# Substitutions in a minibinder against a Bosea JAB domain protein

The target was a JAB domain-containing protein, possibly a single domain of it, from an unclassified Bosea. Its site comprised strands, loops and a helical patch, with several arginines among hydrophobic residues.

Target sequence: MRYLIRVADDALESLALAAIEACCLGDGQGRDFEHVETYGYLWGYRKIAPDLTTIFIAKASVSISACRGDSYVIPNPQALPLKDNFVARWSPHLAFLGEFHSHPFKDFASVRQSRGFEFSEQDIDSFVGDDPLWSRSSNNPIMLVITVCRLSQVRASWCSQPRGNVFTFSVGEFRFWLNAAVGFVSENGDRYYTENRRSAATLDLNSRYFNLQNDRIHELAG

Starting binder, 91 residues: GIDEFDLRIIRRHFRQFRRNFRDEEALRAFFRKRPDDHDDEDAEDQRDTARQLYSYAKEYSYAEIARELGLTEEERRLLKEVMRLVPKYFF

The binder's first helix lay near target L4, Q161 and D204, and its third near target F108, R112 and W158. Each step modified the incumbent, the best design up to that point. All structures and outcomes were computed, and none was checked by experiment.

## Step 1: R12→P and E41→L

Binder R12 formed a salt bridge with target D204 and hydrogen-bonded to Q161 and the L205 backbone. Binder E41 hydrogen-bonded to target S152 and rested against F108 and L151. Together, R12→P and E41→L were predicted to reduce affinity sharply and were discarded. No reliable binding geometry emerged. Proline may have disrupted the first helix, and leucine cannot form glutamate's hydrogen bonds, but the effects were not separated.

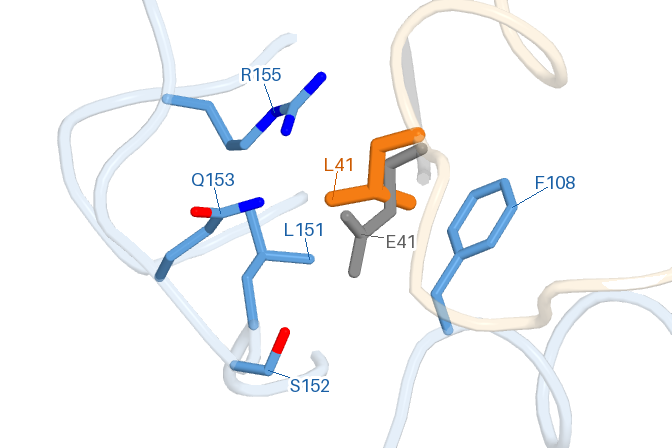
E41→L near target F108, L151 and S152, with the old side chain gray, the new one orange and target residues blue. Dashes in these pictures mark polar contacts in a single prediction; the text follows the consensus of the predictions, so the two can differ.

## Step 2: D6→Q

Binder D6, in the first helix, formed a salt bridge with target R198. The binder with D6→Q was a weaker predicted hit and was dropped. It could not be placed with confidence, suggesting that the charge pair helped anchor this helix.

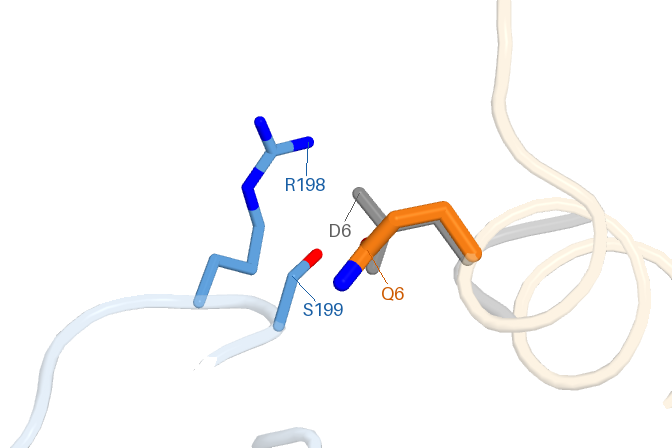
D6→Q, overlaid on the earlier design's pose, near target R198 and S199.

## Step 3: D45→F and Y60→W

In the third helix, binder D45 paired with target R175 and lay against W158, while binder Y60 grazed target R198. In the models, D45→F with Y60→W appeared to compromise binding severely, and both were rejected. The binding geometry was uncertain. Added bulk or the lost charge could have been responsible.

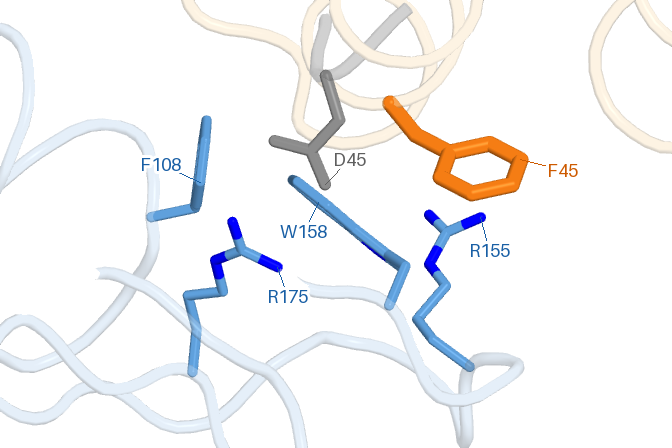
D45→F near target R155, W158 and R175.

## Step 4: H13→N

Binder H13, in the first helix, leaned on target Q161 and hydrogen-bonded to its backbone. One would expect the H13→N variant to bind more tightly, and it became the incumbent. Asparagine kept the backbone bond and added one to target S160, so a compact amide probably suited this polar spot.

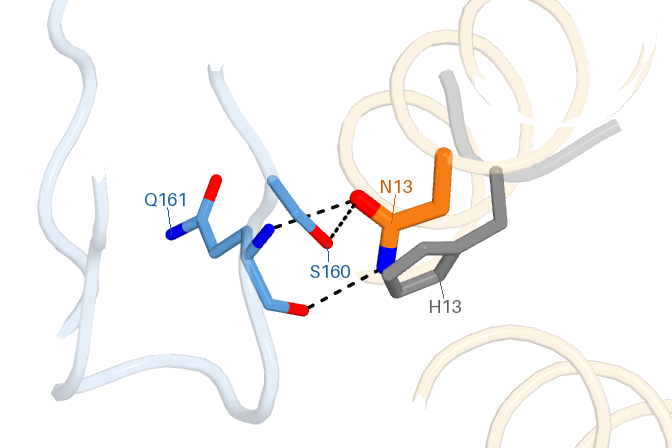
H13→N near target S160 and Q161.

## Step 5: R12→T and E44→I

Binder R12 now contacted target Q161, F167 and L205. Binder E44, in the third helix, lay against target F108 and R112, forming a salt bridge with the latter. The R12→T and E44→I substitutions enhanced predicted affinity, and both were retained. Threonine only brushed target C159 and F167, while isoleucine preserved the packing on F108 and R112. Binder Y60 gained a hydrogen bond to target R198. Neither substitution could be credited alone.

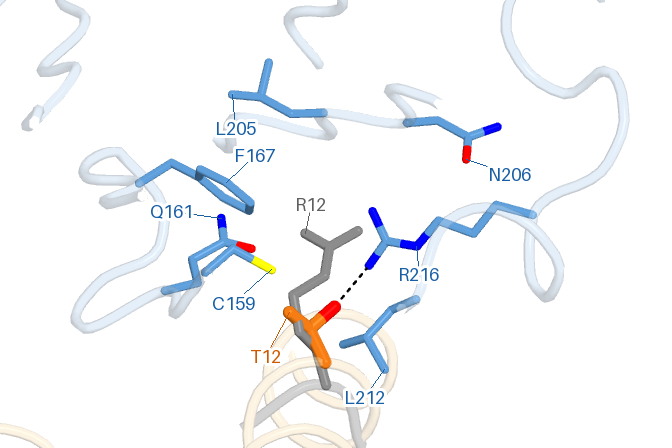
R12→T near target C159, Q161, F167 and L205.

## Step 6: I44→D

Binder I44 sat against target F108 and R112. The binder with I44→D was a weaker computed hit, so isoleucine stayed. Aspartate touched both residues and restored a salt bridge to R112, although binder Y60 lost its hydrogen bond. A nonpolar group probably suited the aromatic ring and the arginine's aliphatic stem better than a partly buried charge.

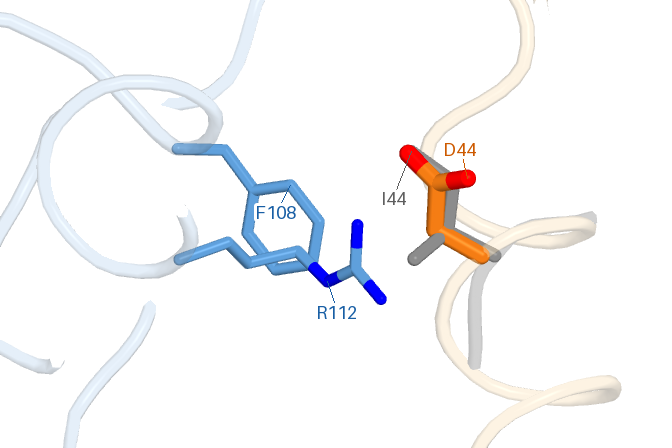
I44→D near target F108 and R112.

## Step 7: R8→N

Binder R8, in the first helix, paired with target D204 but lay near the like charge of target R6. In the models, R8→N appeared to compromise binding and was rejected. Asparagine made no persistent contact, and the binder's Y60 hydrogen bond disappeared. The salt bridge had apparently been surrendered with nothing to replace it.

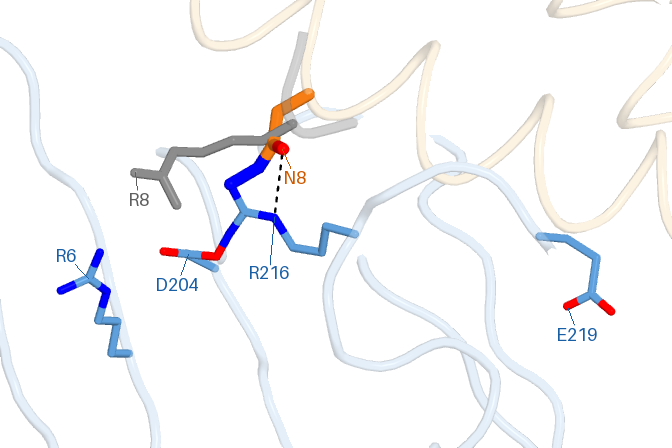
R8→N near target R6 and D204.

## Step 8: R15→Q and E41→H

Binder R15 had no lasting target contact, whereas binder E41 hydrogen-bonded to target S152 and touched F108 and L151. One would expect the variant with R15→Q and E41→H to bind about as tightly as the incumbent, which remained. Glutamine grazed target N211. Histidine lost the S152 bonds but lay against target F108, L151 and R155, packing that may have compensated.

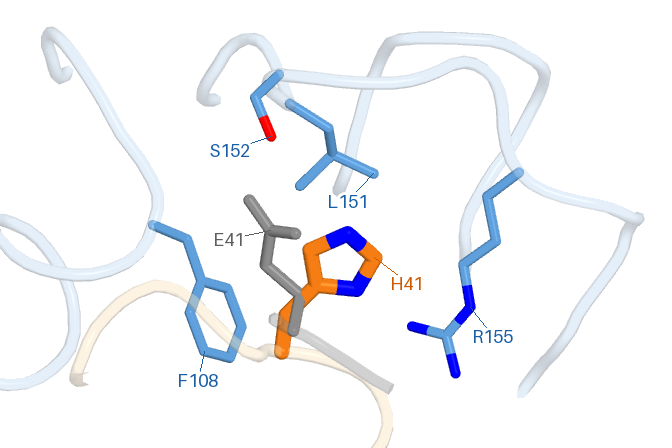
E41→H near target F108, L151, S152 and R155.

## Step 9: N13→D and E59→F

Binder N13 hydrogen-bonded to target S160 and Q161, and binder E59, in the third helix, paired with target R198. The N13→D and E59→F substitutions reduced predicted affinity and were discarded. Aspartate kept the hydrogen bonds, but phenylalanine merely skimmed R198, and binder Q52 and Y60 lost hydrogen bonds. The missing salt bridge was a plausible cause, though not an isolated one.

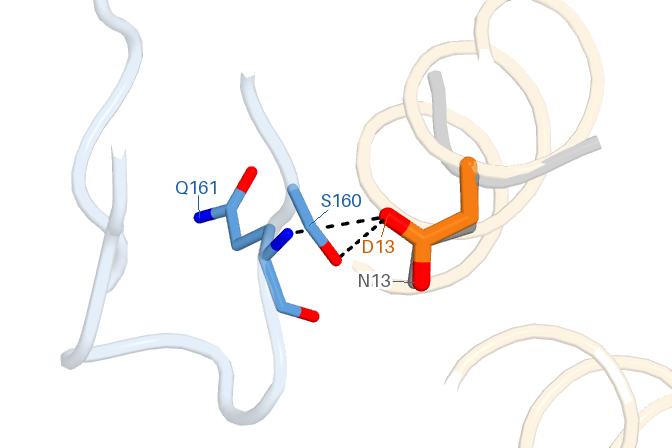
N13→D near target S160 and Q161.

## Step 10: R8→I

Binder R8 still lay between the attraction of target D204 and the repulsion of target R6. The binder with R8→I was a stronger predicted hit and became the incumbent. Isoleucine settled against D204, and binder T12 now packed against target S160, Q161 and F167. Asparagine had also removed the repulsion, so the gain more likely came from packing.

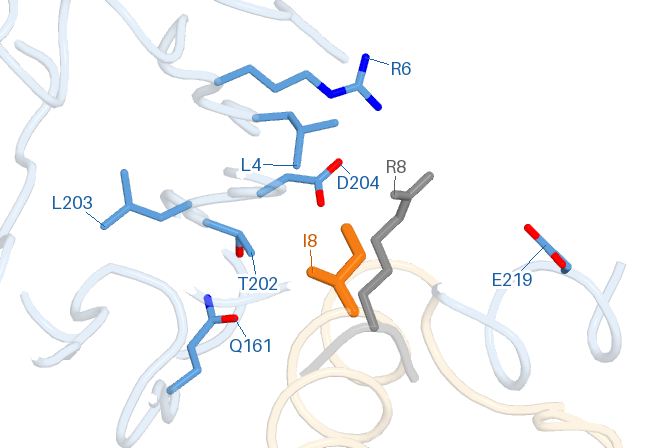
R8→I near target R6, T202 and D204.

## Step 11: D45→N

Binder D45 now formed salt bridges with target R155 and R175 while touching W158. In the models, D45→N appeared to compromise binding, so aspartate stayed. Asparagine kept the W158 contact and hydrogen-bonded to R175, while binder D40 and E41 took over pairing with R155. That exchange apparently fell short, for reasons the contacts left unclear.

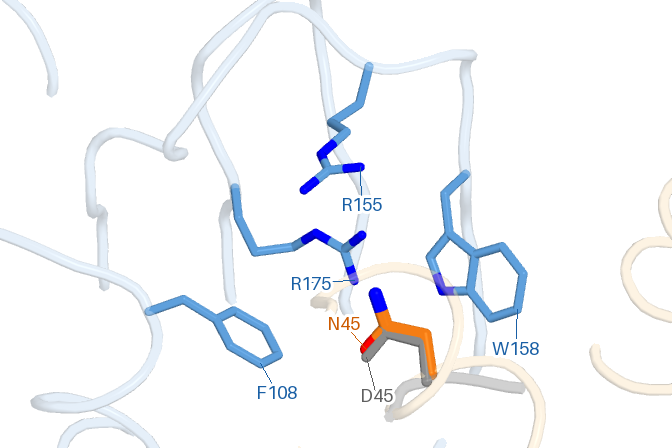
D45→N near target R155, W158 and R175.

## Step 12: D45→E

Binder D45 again started between target R155, W158 and R175. One would expect the D45→E variant to bind about as tightly as the incumbent, and it was not adopted. The longer acid paired with target R112 and R175 and reached F108 as well as W158, while binder E41 engaged target R155. The rearranged charge pairs seemed roughly equivalent.

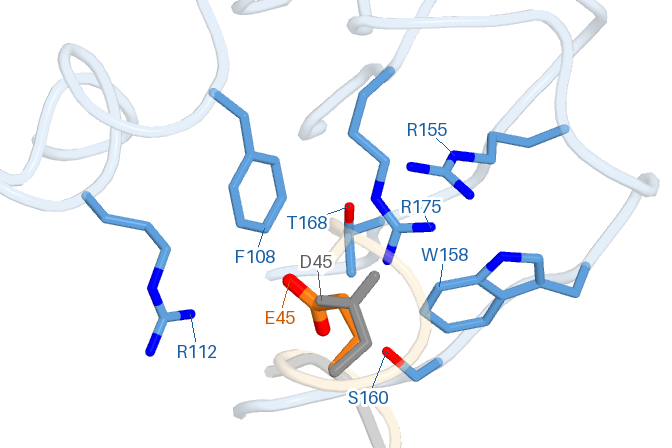
D45→E near target F108, R112, W158 and R175.

## Step 13: F5→E

Binder F5, early in the first helix, covered target R2, Y3, L4, L52, S199 and T202. The F5→E substitution was about neutral with respect to predicted affinity, and phenylalanine was kept. Glutamate lost contact with Y3 and the leucines and replaced binder D3 as the partner of target R2. The new pairing may have offset the lost hydrophobic contact.

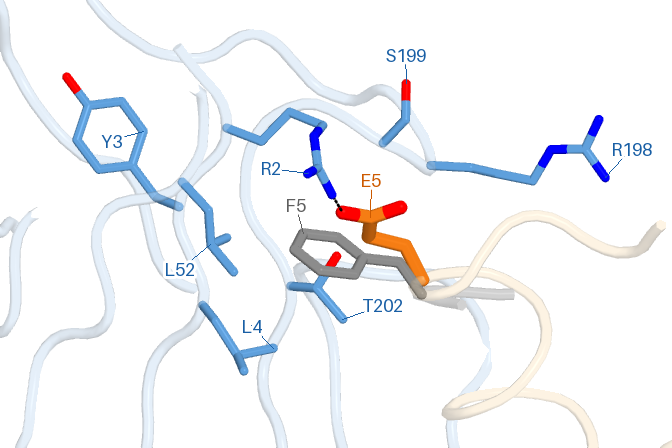
F5→E near target R2, L4, L52 and T202.

## Step 14: D42→E and Q52→N

In the third helix, binder D42 paired with target R155, and binder Q52 touched target P162 and hydrogen-bonded to the Q161 and P162 backbone. The binder with D42→E and Q52→N was a stronger computed hit and became the incumbent. Glutamate hardly reached R155, and asparagine kept only the P162 bond. Binder I8 and E41 gained packing on target T202 and S152, respectively, so the shorter amide may have allowed closer seating.

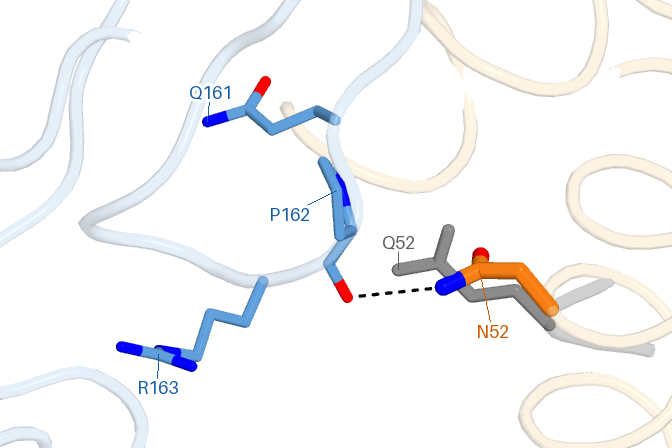
Q52→N near target Q161, P162 and R163.

## Step 15: D45→S

Binder D45 still bridged target R155 and R175 beside W158. In the models, D45→S appeared to boost binding and was carried forward. Serine touched W158 and hydrogen-bonded to R175, binder D40 and E41 paired with R155, and binder N20 reached W158. Asparagine had made similar contacts in an earlier background yet fared worse. Serine's smaller size may have let the neighbors close in.

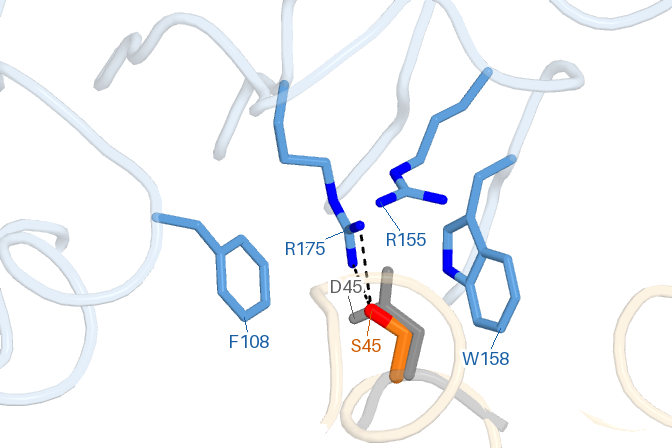
D45→S near target R155, W158 and R175.

## Step 16: E42→D

Binder E42 made only glancing contact with target R155. One would expect the E42→D variant to bind about as tightly as the incumbent, so glutamate remained. Aspartate restored the salt bridge, perhaps redundantly, since binder D40 and E41 already served R155. This indifference hinted that Q52→N had driven the gain in step 14.

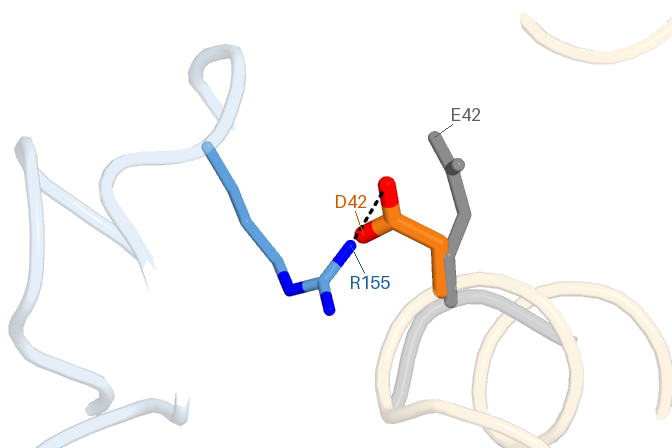
E42→D near target R155.

## Step 17: D48→Q

Binder D48, in the third helix, formed a salt bridge with target R112. The D48→Q substitution reduced predicted affinity and was rejected. Glutamine held no stable contact, binder I9 lost target R163, and binder R19 shifted its hydrogen bond from target S157 to F210. With binder position 44 nonpolar, D48 probably provided the main countercharge for R112.

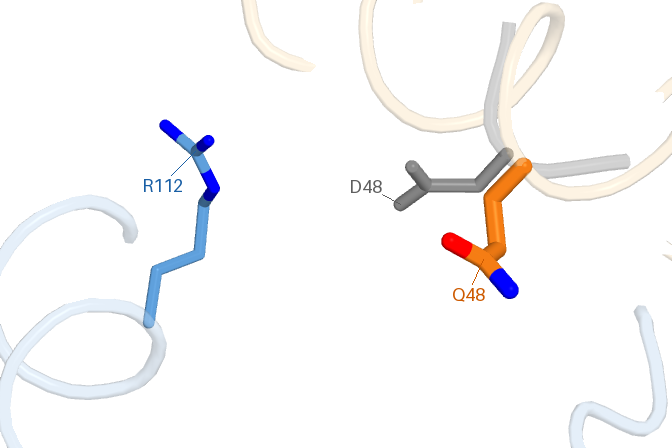
D48→Q near target R112.

## Final design and the preferences of the site

The best design, from step 15, carried R8→I, R12→T, H13→N, D42→E, E44→I, D45→S and Q52→N. It was predicted to bind far better than the starting design, with a confidently modelled interface.

Final binder: GIDEFDLIIIRTNFRQFRRNFRDEEALRAFFRKRPDDHDDEEAISQRDTARNLYSYAKEYSYAEIARELGLTEEERRLLKEVMRLVPKYFF

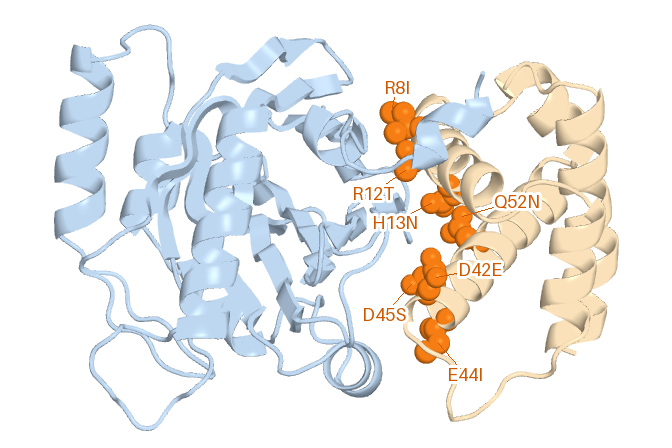
The final complex, with the target pale blue, the binder pale orange and side chains that differ from the start as orange spheres.

The predictions favored binder acids at position 6, facing target R198, and position 48, facing target R112, with less direct support for binder E59. They favored isoleucine at binder position 8, against target T202 and D204, and at 44, against target F108 and R112. Compact polar residues suited the target stretch from W158 to P162: binder N13 and S45 and, on evidence from paired substitutions, T12 and N52. Binder positions 5, 41 and 42 contacted the target but tolerated some change.

The predictions disfavored glutamine at binder positions 6 and 48, asparagine at 8 and 45, and aspartate at 44. Proline at 12 and an aromatic residue at 45 warranted caution, although each was tried only alongside another substitution. A new salt bridge did not by itself improve predicted binding, and close fit often appeared to matter more.